The target is a DUF5335 family protein from an unclassified Rubrivirga.

Target sequence: MATRSLDRTDWNDYFDTFSKDRIEGGDVGKAHVRVLSEENGDQVLADWLPLHGLTYDPKDDLFEVAMEGMDHLVNNPTEIHVKDDGDLPSFEVVRKDGDREVIELKK

Starting antibody Fv, with heavy (H:) and light (L:) chains each numbered sequentially: VH: QVQLQESGGGLVQPRGSLKLSCAASGFTFSLFNMNWVRQAPGKGLEWVARININVYNYATYYADSVRDRFTISRDDSQSMLYLQMNNLKTEDTGIYYCVRFLRSTGKGYWGQGTTLTVSS VL: DIQLTQSPSSLAVSAGEKVTMNCKSSQNLLISGIRKNYLAWYRQKPGQSPKLLIYWASTRESGVPDRFTGSGSGTDFTLTISSVQAEDLAVYYCKQSRRHPTFGGGTKLEIK

The predicted pose of the binder on its target:
């Protein structure tokens, strides 16, 4: 139910920990990625592909969704929101242009 | 299965122009960034250019050696990748490959290549 | 751009011998959150397109024989062929994908 914004200073540690504990730990196996745009509507970029990791690199200001067969990169994200209302969270990454990228996870 | 087929190579004089094409099939072309890589005779591989997908405004990137002379473009409705090459130099001679790269693994799906010769 | 320096530029060995070649990166290729190095090894046989051998520095691509082993992390990487066979005649390239892709200059392997 609750959606919360992650403090930017926590992004690197959050996704490093999440990838280690939940993705390498086996709780998360696949990701679904879509882009929400006022101009272009809802566009699916990845439909439940095997997930290798989620990472934010503060040096390059880059968020990455590393998947089998497709890599997805968000440069200069402005906000990251977490929805923690089930077994696995979902993430909303706000792009510099205002479009939002929604990452859903499943085992 | 992923297939990439380049065409449009040939013999061109220095300072001339040529446009390469790459027909893609076997995957949803509009969801993948696309690249050109070249290889001069007897030399190593050199990345030339990348074009991103529509979601990222078709952003383009170029190696320093070709910046301002080459233009990468795409037509997602026809699954075509292009490389417009202007002000050609003899050092542009080589085989040009159309490539789909994955960033994390570095895996590439390569075409067969098309040959450009820049000679008087 | 990230520069990759390969050594040696060429070598010749007899079939059955062990071969080691190196790749050095001007920048760290380890992605900490994924804990993988974005470094790949390609083999290009004469007249063919390059083929992926190793990704994540040490993971063999499907169908690649066990004699090919990748190792290293960060900026220093090695490809080893434990018992060279005649079909291994090729140029071997390292490639980084942390940023815009770049290739090493290649190591040419000849079989005596």
């Amino acid at each position: 139910m609750a959606t919360r914004s992650l403090d930017r200073t926590d992004w690197n540690d959050y996704f490093d920990t999440f990838s280690k504990d939940r993705i390498e730990g086996g709780d998360v196996g696949k990701a679904h990625v879509r882009v929400l745009s006022e101009e272009n509507g809802d566009q699916v970029l990845a439909d439940w592909l095997p997930l290798h990791g989620l990472t934010y690199d503060p040096k390059d200001d880059l968020f990455e969704v590393a998947m089998e067969g497709m890599d997805h990169l968000v440069n200069n994200p402005t906000e990251i929101h977490v929805k923690d209302d089930g077994d696995l969270p979902s993430f909303e990454v706000v792009r510099k242009d205002g479009d939002r990228e929604v990452i859903e996870l499943k085992k | 299965q992923v297939q990439l087929q380049e065409s449009g190579g040939g013999l061109v004089q220095p300072r001339g122009s040529l446009k390469l094409s790459c027909a893609a099939s076997g995957f949803t072309f509009s969801l993948f960034n696309m690249n050109w890589v070249r290889q001069a005779p007897g030399k190593g591989l050199e990345w030339v250019a990348r074009i991103n997908i529509n979601v990222y405004n078709y952003a383009t990137y170029y190696a320093d050696s070709v910046r301002d002379r080459f233009t990468i473009s795409r037509d997602d409705s026809q699954s075509m990748l292009y490389l417009q090459m202007n002000n050609l130099k003899t050092e542009d001679t080589g085989i040009y490959y159309c490539v789909r790269f994955l960033r994390s693994t570095g895996k590439g799906y390569w075409g067969q290549g098309t040959t450009l010769t820049v000679s008087s | 751009d990230i520069q990759l320096t390969q050594s040696p530029s060429s070598l010749a060995v007899s079939a059955g011998e062990k071969v080691t070649m190196n790749c050095k990166s001007s920048q760290n290729l380890l992605i900490s959150g994924i804990r993988k190095n974005y470094l790949a090894w390609y083999r290009q046989k004469p007249g063919q397109s390059p083929k992926l051998l190793i990704y994540w520095a040490s993971t063999r691509e499907s169908g690649v024989p066990d004699r090919f082993t990748g190792s290293g992390s960060g900026t220093d990487f090695t490809l080893t062929i434990s018992s060279v066979q005649a079909e291994d005649l090729a140029v071997y390239y390292c490639k980084q994908s942390r940023r815009h892709p770049t290739f090493g200059g290649g190591t040419k392997l000849e079989i005596k």

Every structure and binding outcome here comes from computation, not from experiment.

What happens when the first round combines H:F32Y, L:G33F and L:Y38W? Result: the variant ranks far lower than its parent, the best design so far. In the parent, H:Phe32 rests on target Met70, the backbone of L:Gly33 hydrogen-bonds to Asp16, and L:Tyr38 both packs against and hydrogen-bonds to Glu64. All three replacements add bulk, but the variant has no reliable pose and none can be blamed alone.

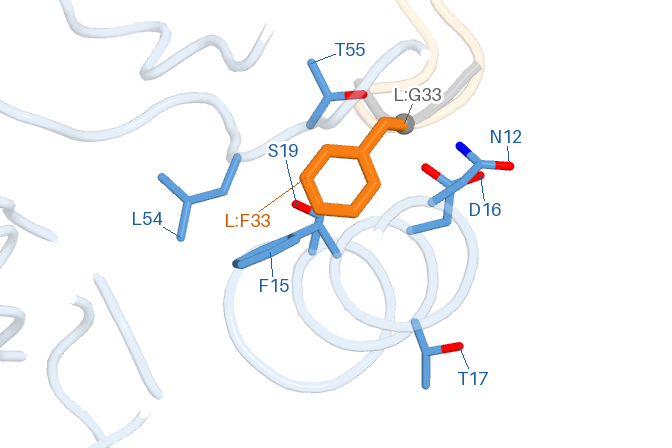
L:G33F laid onto the parent's pose near target Asp16 and Thr55, with the old side chain gray, the new one orange and target residues blue. These views use one predicted model apiece and draw its polar contacts as dashes; only those that persist from model to model count as bonds in the text.

Can L:R99I put a hydrophobic side chain in place of a charged one in CDR-L3? Result: the replacement is predicted to be damaging. L:Arg99 forms a salt bridge with target Asp60, which isoleucine cannot do. The new pose is uncertain, but losing that charge pair is a likely cause.

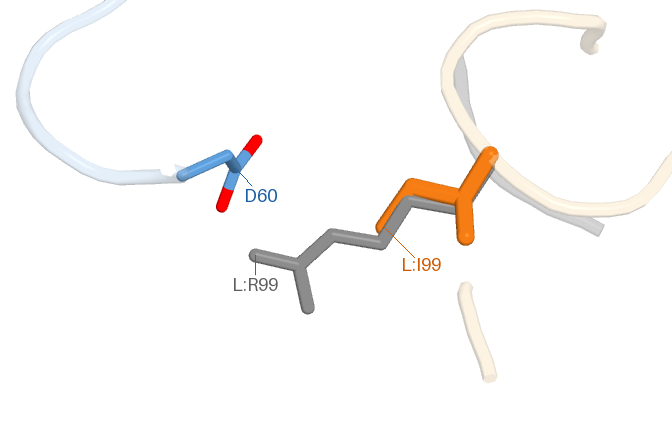
L:R99I beside target Asp60.

How does L:I31Q fare in CDR-L1? Result: it ranks lower. L:Ile31 only grazes target Thr55 and Glu64, and the glutamine variant cannot be placed with confidence. Such faint contacts do not explain the drop.

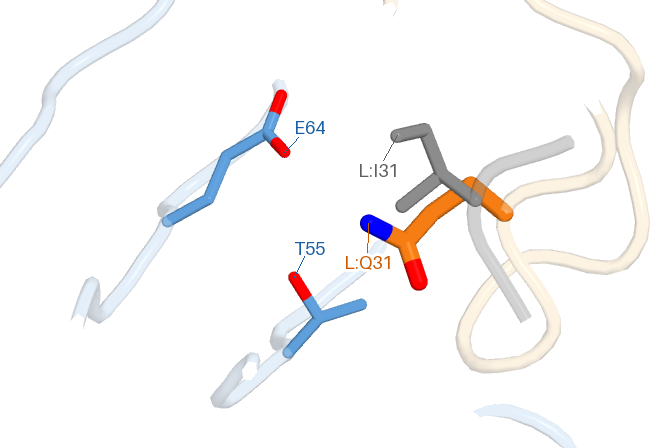
L:I31Q with target Thr55 and Glu64.

What does removing a hydroxyl with H:Y56F do to CDR-H2? Result: the prediction is that it is damaging. H:Tyr56 packs against target His72 and Arg95 and hydrogen-bonds to His72, Glu101 and the backbone of Leu73. Phenylalanine keeps the packing and extends it to Leu73, but loses the hydrogen bonds. Light-chain gains, including a salt bridge from L:Arg98 to Asp60, do not compensate, which suggests that this pocket needs a polar tip on the ring.

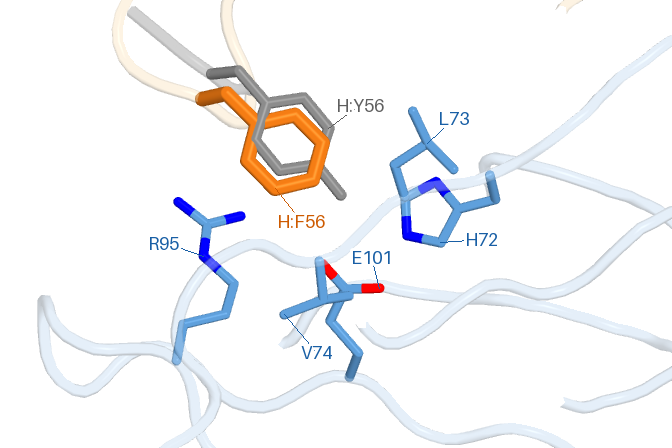
H:Y56F among target His72, Leu73, Arg95 and Glu101.

How do H:V55N and H:R103M behave together? Result: the pair falls far below the parent. H:Val55 lies against target Val35 and Leu45, and its backbone bonds to Arg95. In CDR-H3, H:Arg103 forms a salt bridge with Glu64, packs on Asp71 and Leu73, and makes a backbone hydrogen bond to Asp71. Asparagine is more polar than valine, and methionine has no charge. Either could matter, and no dependable pose emerges.

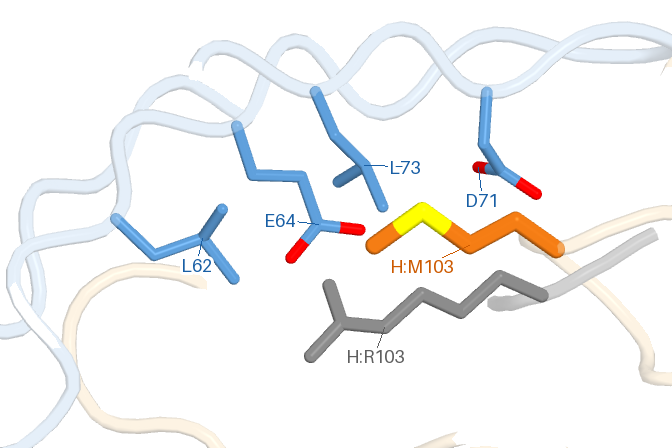
H:R103M laid onto the parent's pose, near target Glu64, Asp71 and Leu73.

What about pairing H:S104D with L:G33H? Result: this combination is predicted to be severely damaging, and its pose is unresolved. H:Ser104 hydrogen-bonds to target Asp71 through both backbone and side chain, so aspartate would set one acid against another. Histidine adds a ring where L:Gly33 approaches Asp16. The round cannot separate the two effects.

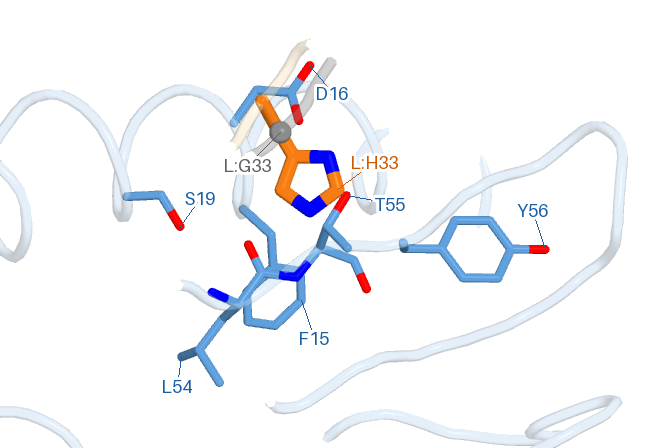
L:G33H laid onto the parent's pose, near target Asp16, Ser19 and Thr55.

What does L:G33L do on its own? Result: it ranks far lower, with no trustworthy pose. Leucine could in principle keep the backbone bond to target Asp16, so the likely problem is lack of room, or a loop shape that only glycine adopts easily. Either would fit the phenylalanine and histidine variants too.

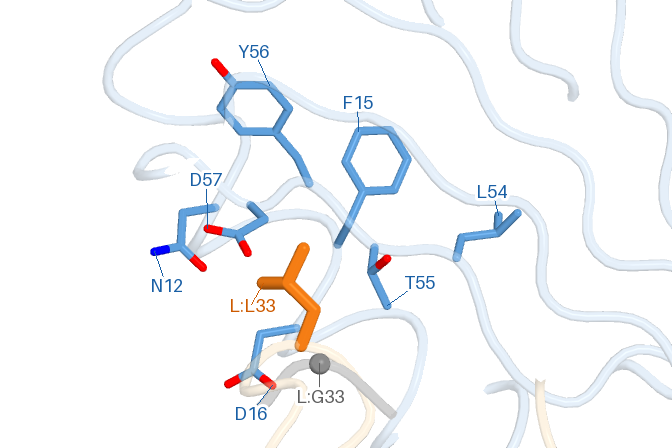
L:G33L near target Phe15, Asp16 and Thr55.

One position along, how does L:I34M fare? Result: it is predicted to be advantageous, and becomes the new parent. L:Ile34 packs on target Gly53 and Thr55. Methionine keeps both and also reaches His52 and Ala66. Its longer, unbranched side chain probably lies more fully across these strands.

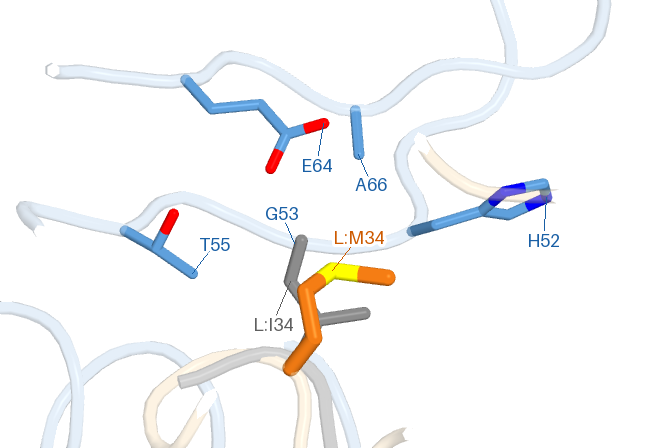
L:I34M against target His52, Gly53, Thr55 and Ala66.

What follows from combining H:L102M, L:G33R and L:Y38H? Result: a steep fall in rank. The replacements disturb H:Leu102 on target Gly69, L:Gly33 at Asp16 and L:Tyr38 at Glu64, and the model finds no convincing pose. Giving up the glycine may be enough to account for this, so little can be said about the other two.

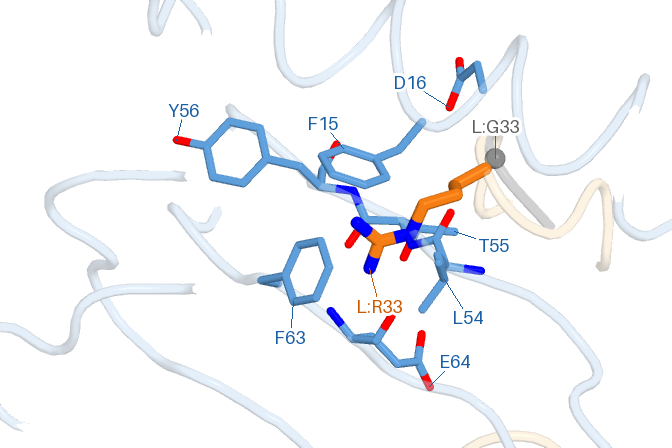
L:G33R laid onto the parent's pose, near target Asp16, Thr55 and Glu64.

How does an aromatic ring sit in CDR-H3 with H:L102Y? Result: the variant ranks lower. H:Leu102 packs only on target Gly69, whereas tyrosine also covers Met67 and Met70 and hydrogen-bonds to the Met67 backbone. Nearby, however, H:Ser104 loses its side-chain bond to Asp71. The ring may win its contacts at its neighbour's expense.

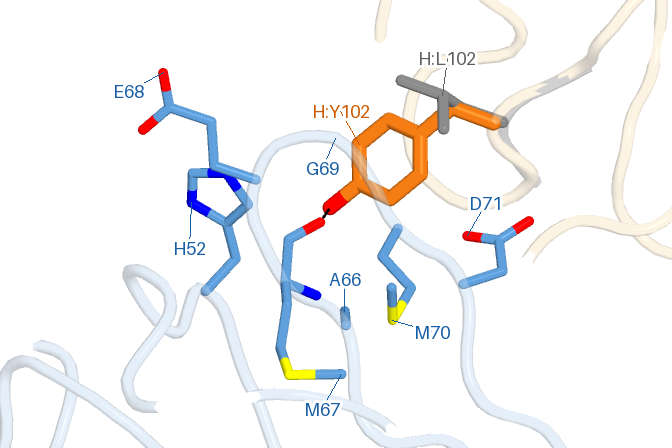
H:L102Y beside target Met67, Gly69, Met70 and Asp71.

What comes of H:N33Q, L:L30F and L:H100L together? Result: the trio ranks higher, and all three are carried forward. None of the original residues has a steady contact with the target. Afterwards H:Gln33 just brushes Leu73, L:Phe30 and L:Leu100 still make no lasting contact, and H:Val55 loses its packing on Val35. The contacts do not explain the gain, and no single replacement can take the credit.

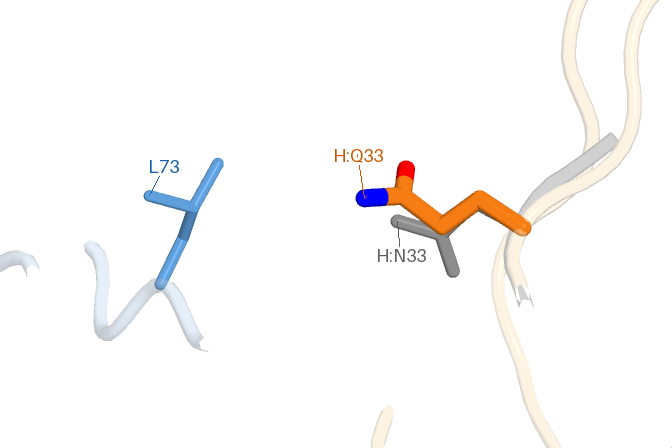
H:N33Q near target Leu73.

How does the design respond to H:L102Q with L:L39F? Result: the pair is predicted to be advantageous and joins the parent. Where leucine meets only target Gly69, H:Gln102 packs on Gly69, Met70 and Asp71 and hydrogen-bonds to Asp71 and the Met67 backbone. H:Arg103 stops packing on Asp71, but H:Ser104 keeps its bonds, so a slim amide may fit better than tyrosine's ring. L:Phe39, like the leucine before it, has no steady target contact, though an indirect contribution cannot be excluded.

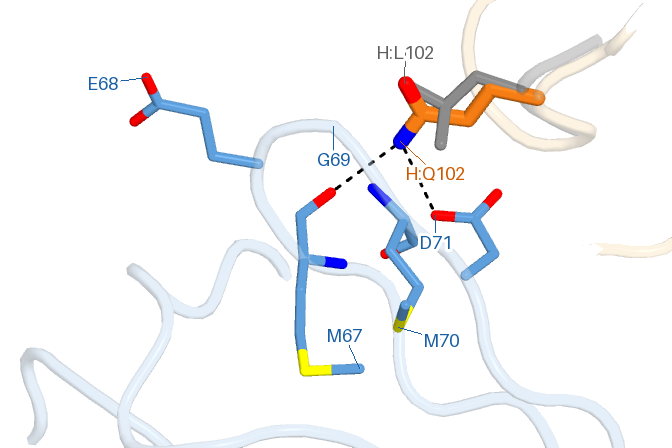
H:L102Q with target Met67, Gly69, Met70 and Asp71.

What is the effect of L:R98G in CDR-L3? Result: it is predicted to be damaging. L:Arg98 forms a salt bridge with target Asp57, and glycine makes no stable contact. As with L:Arg99, this acidic stretch appears to reward a positive charge.

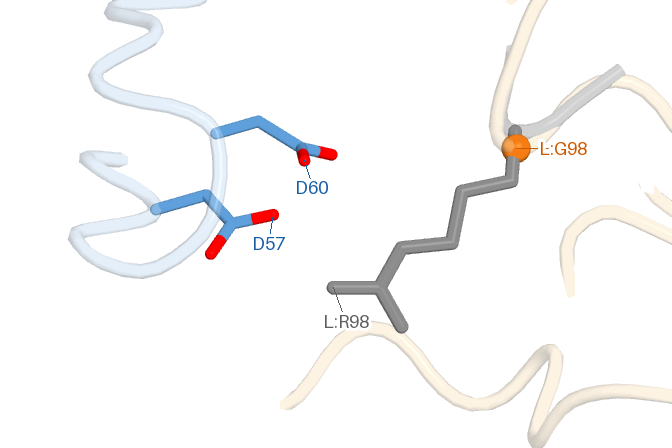
L:R98G near target Asp57 and Asp60.

What if H:V55E, H:S104D and L:Y38K introduce charges together? Result: the design ranks far lower, and it adopts a different pose. H:Glu55 gives up valine's packing on target Val35 and Leu45 for a salt bridge and packing with Arg95, a hydrogen bond to Asn75 and a backbone bond to His72. Meanwhile H:Asp104 and L:Lys38 lose their predecessors' hold on Asp71 and Glu64. Blame cannot be divided, but a new salt bridge does not rescue the combination.

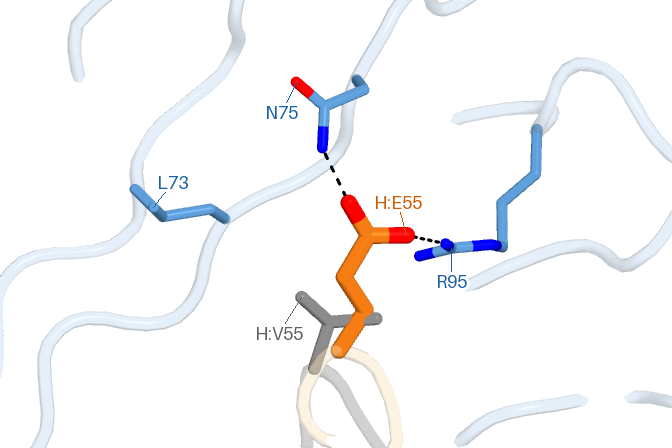
H:V55E with the old binder laid onto the new pose, near target Leu73, Asn75 and Arg95.

What does one extra methyl group do in H:S104T? Result: the replacement ranks lower. Threonine packs on target Ala66 but loses serine's hydrogen bonds to Asp71. H:Gln102 also loses its contacts with Asp71 and Met70. The branched side chain probably shifts a closely fitted loop.

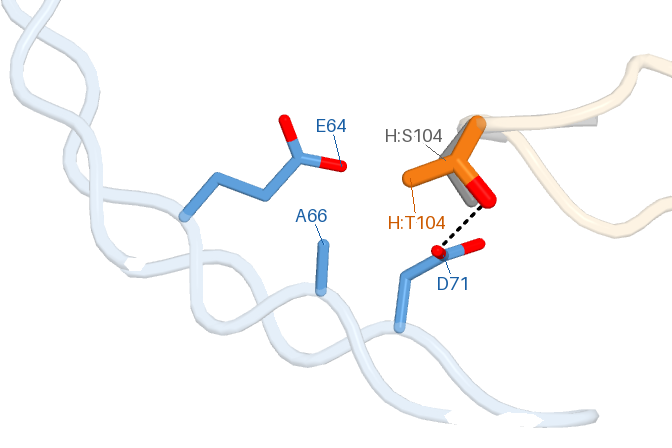
H:S104T among target Glu64, Ala66 and Asp71.

The best design overall carries H:N33Q, H:L102Q, L:L30F, L:I34M, L:L39F and L:H100L. It ranks far higher than the start, and its predicted interface is confident.

Final sequence: VH: QVQLQESGGGLVQPRGSLKLSCAASGFTFSLFQMNWVRQAPGKGLEWVARININVYNYATYYADSVRDRFTISRDDSQSMLYLQMNNLKTEDTGIYYCVRFQRSTGKGYWGQGTTLTVSS VL: DIQLTQSPSSLAVSAGEKVTMNCKSSQNLFISGMRKNYFAWYRQKPGQSPKLLIYWASTRESGVPDRFTGSGSGTDFTLTISSVQAEDLAVYYCKQSRRLPTFGGGTKLEIK

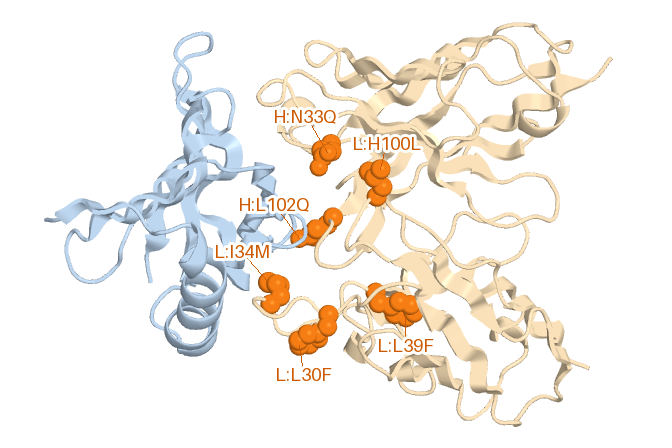
The final complex, with the target pale blue, the binder pale orange and the side chains that differ from the start as orange spheres.

So what does this target want? The predictions favor a binder that answers its acidic residues with positive charges and hydrogen-bond donors. L:Arg98 and L:Arg99 pair with Asp57 and Asp60, and removing either is predicted to hurt. Target Glu64 is met by H:Arg103 and L:Tyr38, though these are only changed in combinations. Asp71 is best served by the small H:Ser104, with H:Gln102 alongside, and the pocket at His72 and Glu101 favors H:Tyr56 with its hydroxyl.

Hydrophobic contacts complete the modelled interface: a flexible L:Met34 over target His52, Gly53 and Ala66, H:Val55 on Val35 and Leu45, and H:Leu31 and H:Phe32 on Met70. The predictions also favor keeping L:Ile31 and, especially, L:Gly33. They argue against bulk at that glycine, tyrosine at H:102, branching at H:104, and in general against buying extra packing with the hydrogen bonds already in place.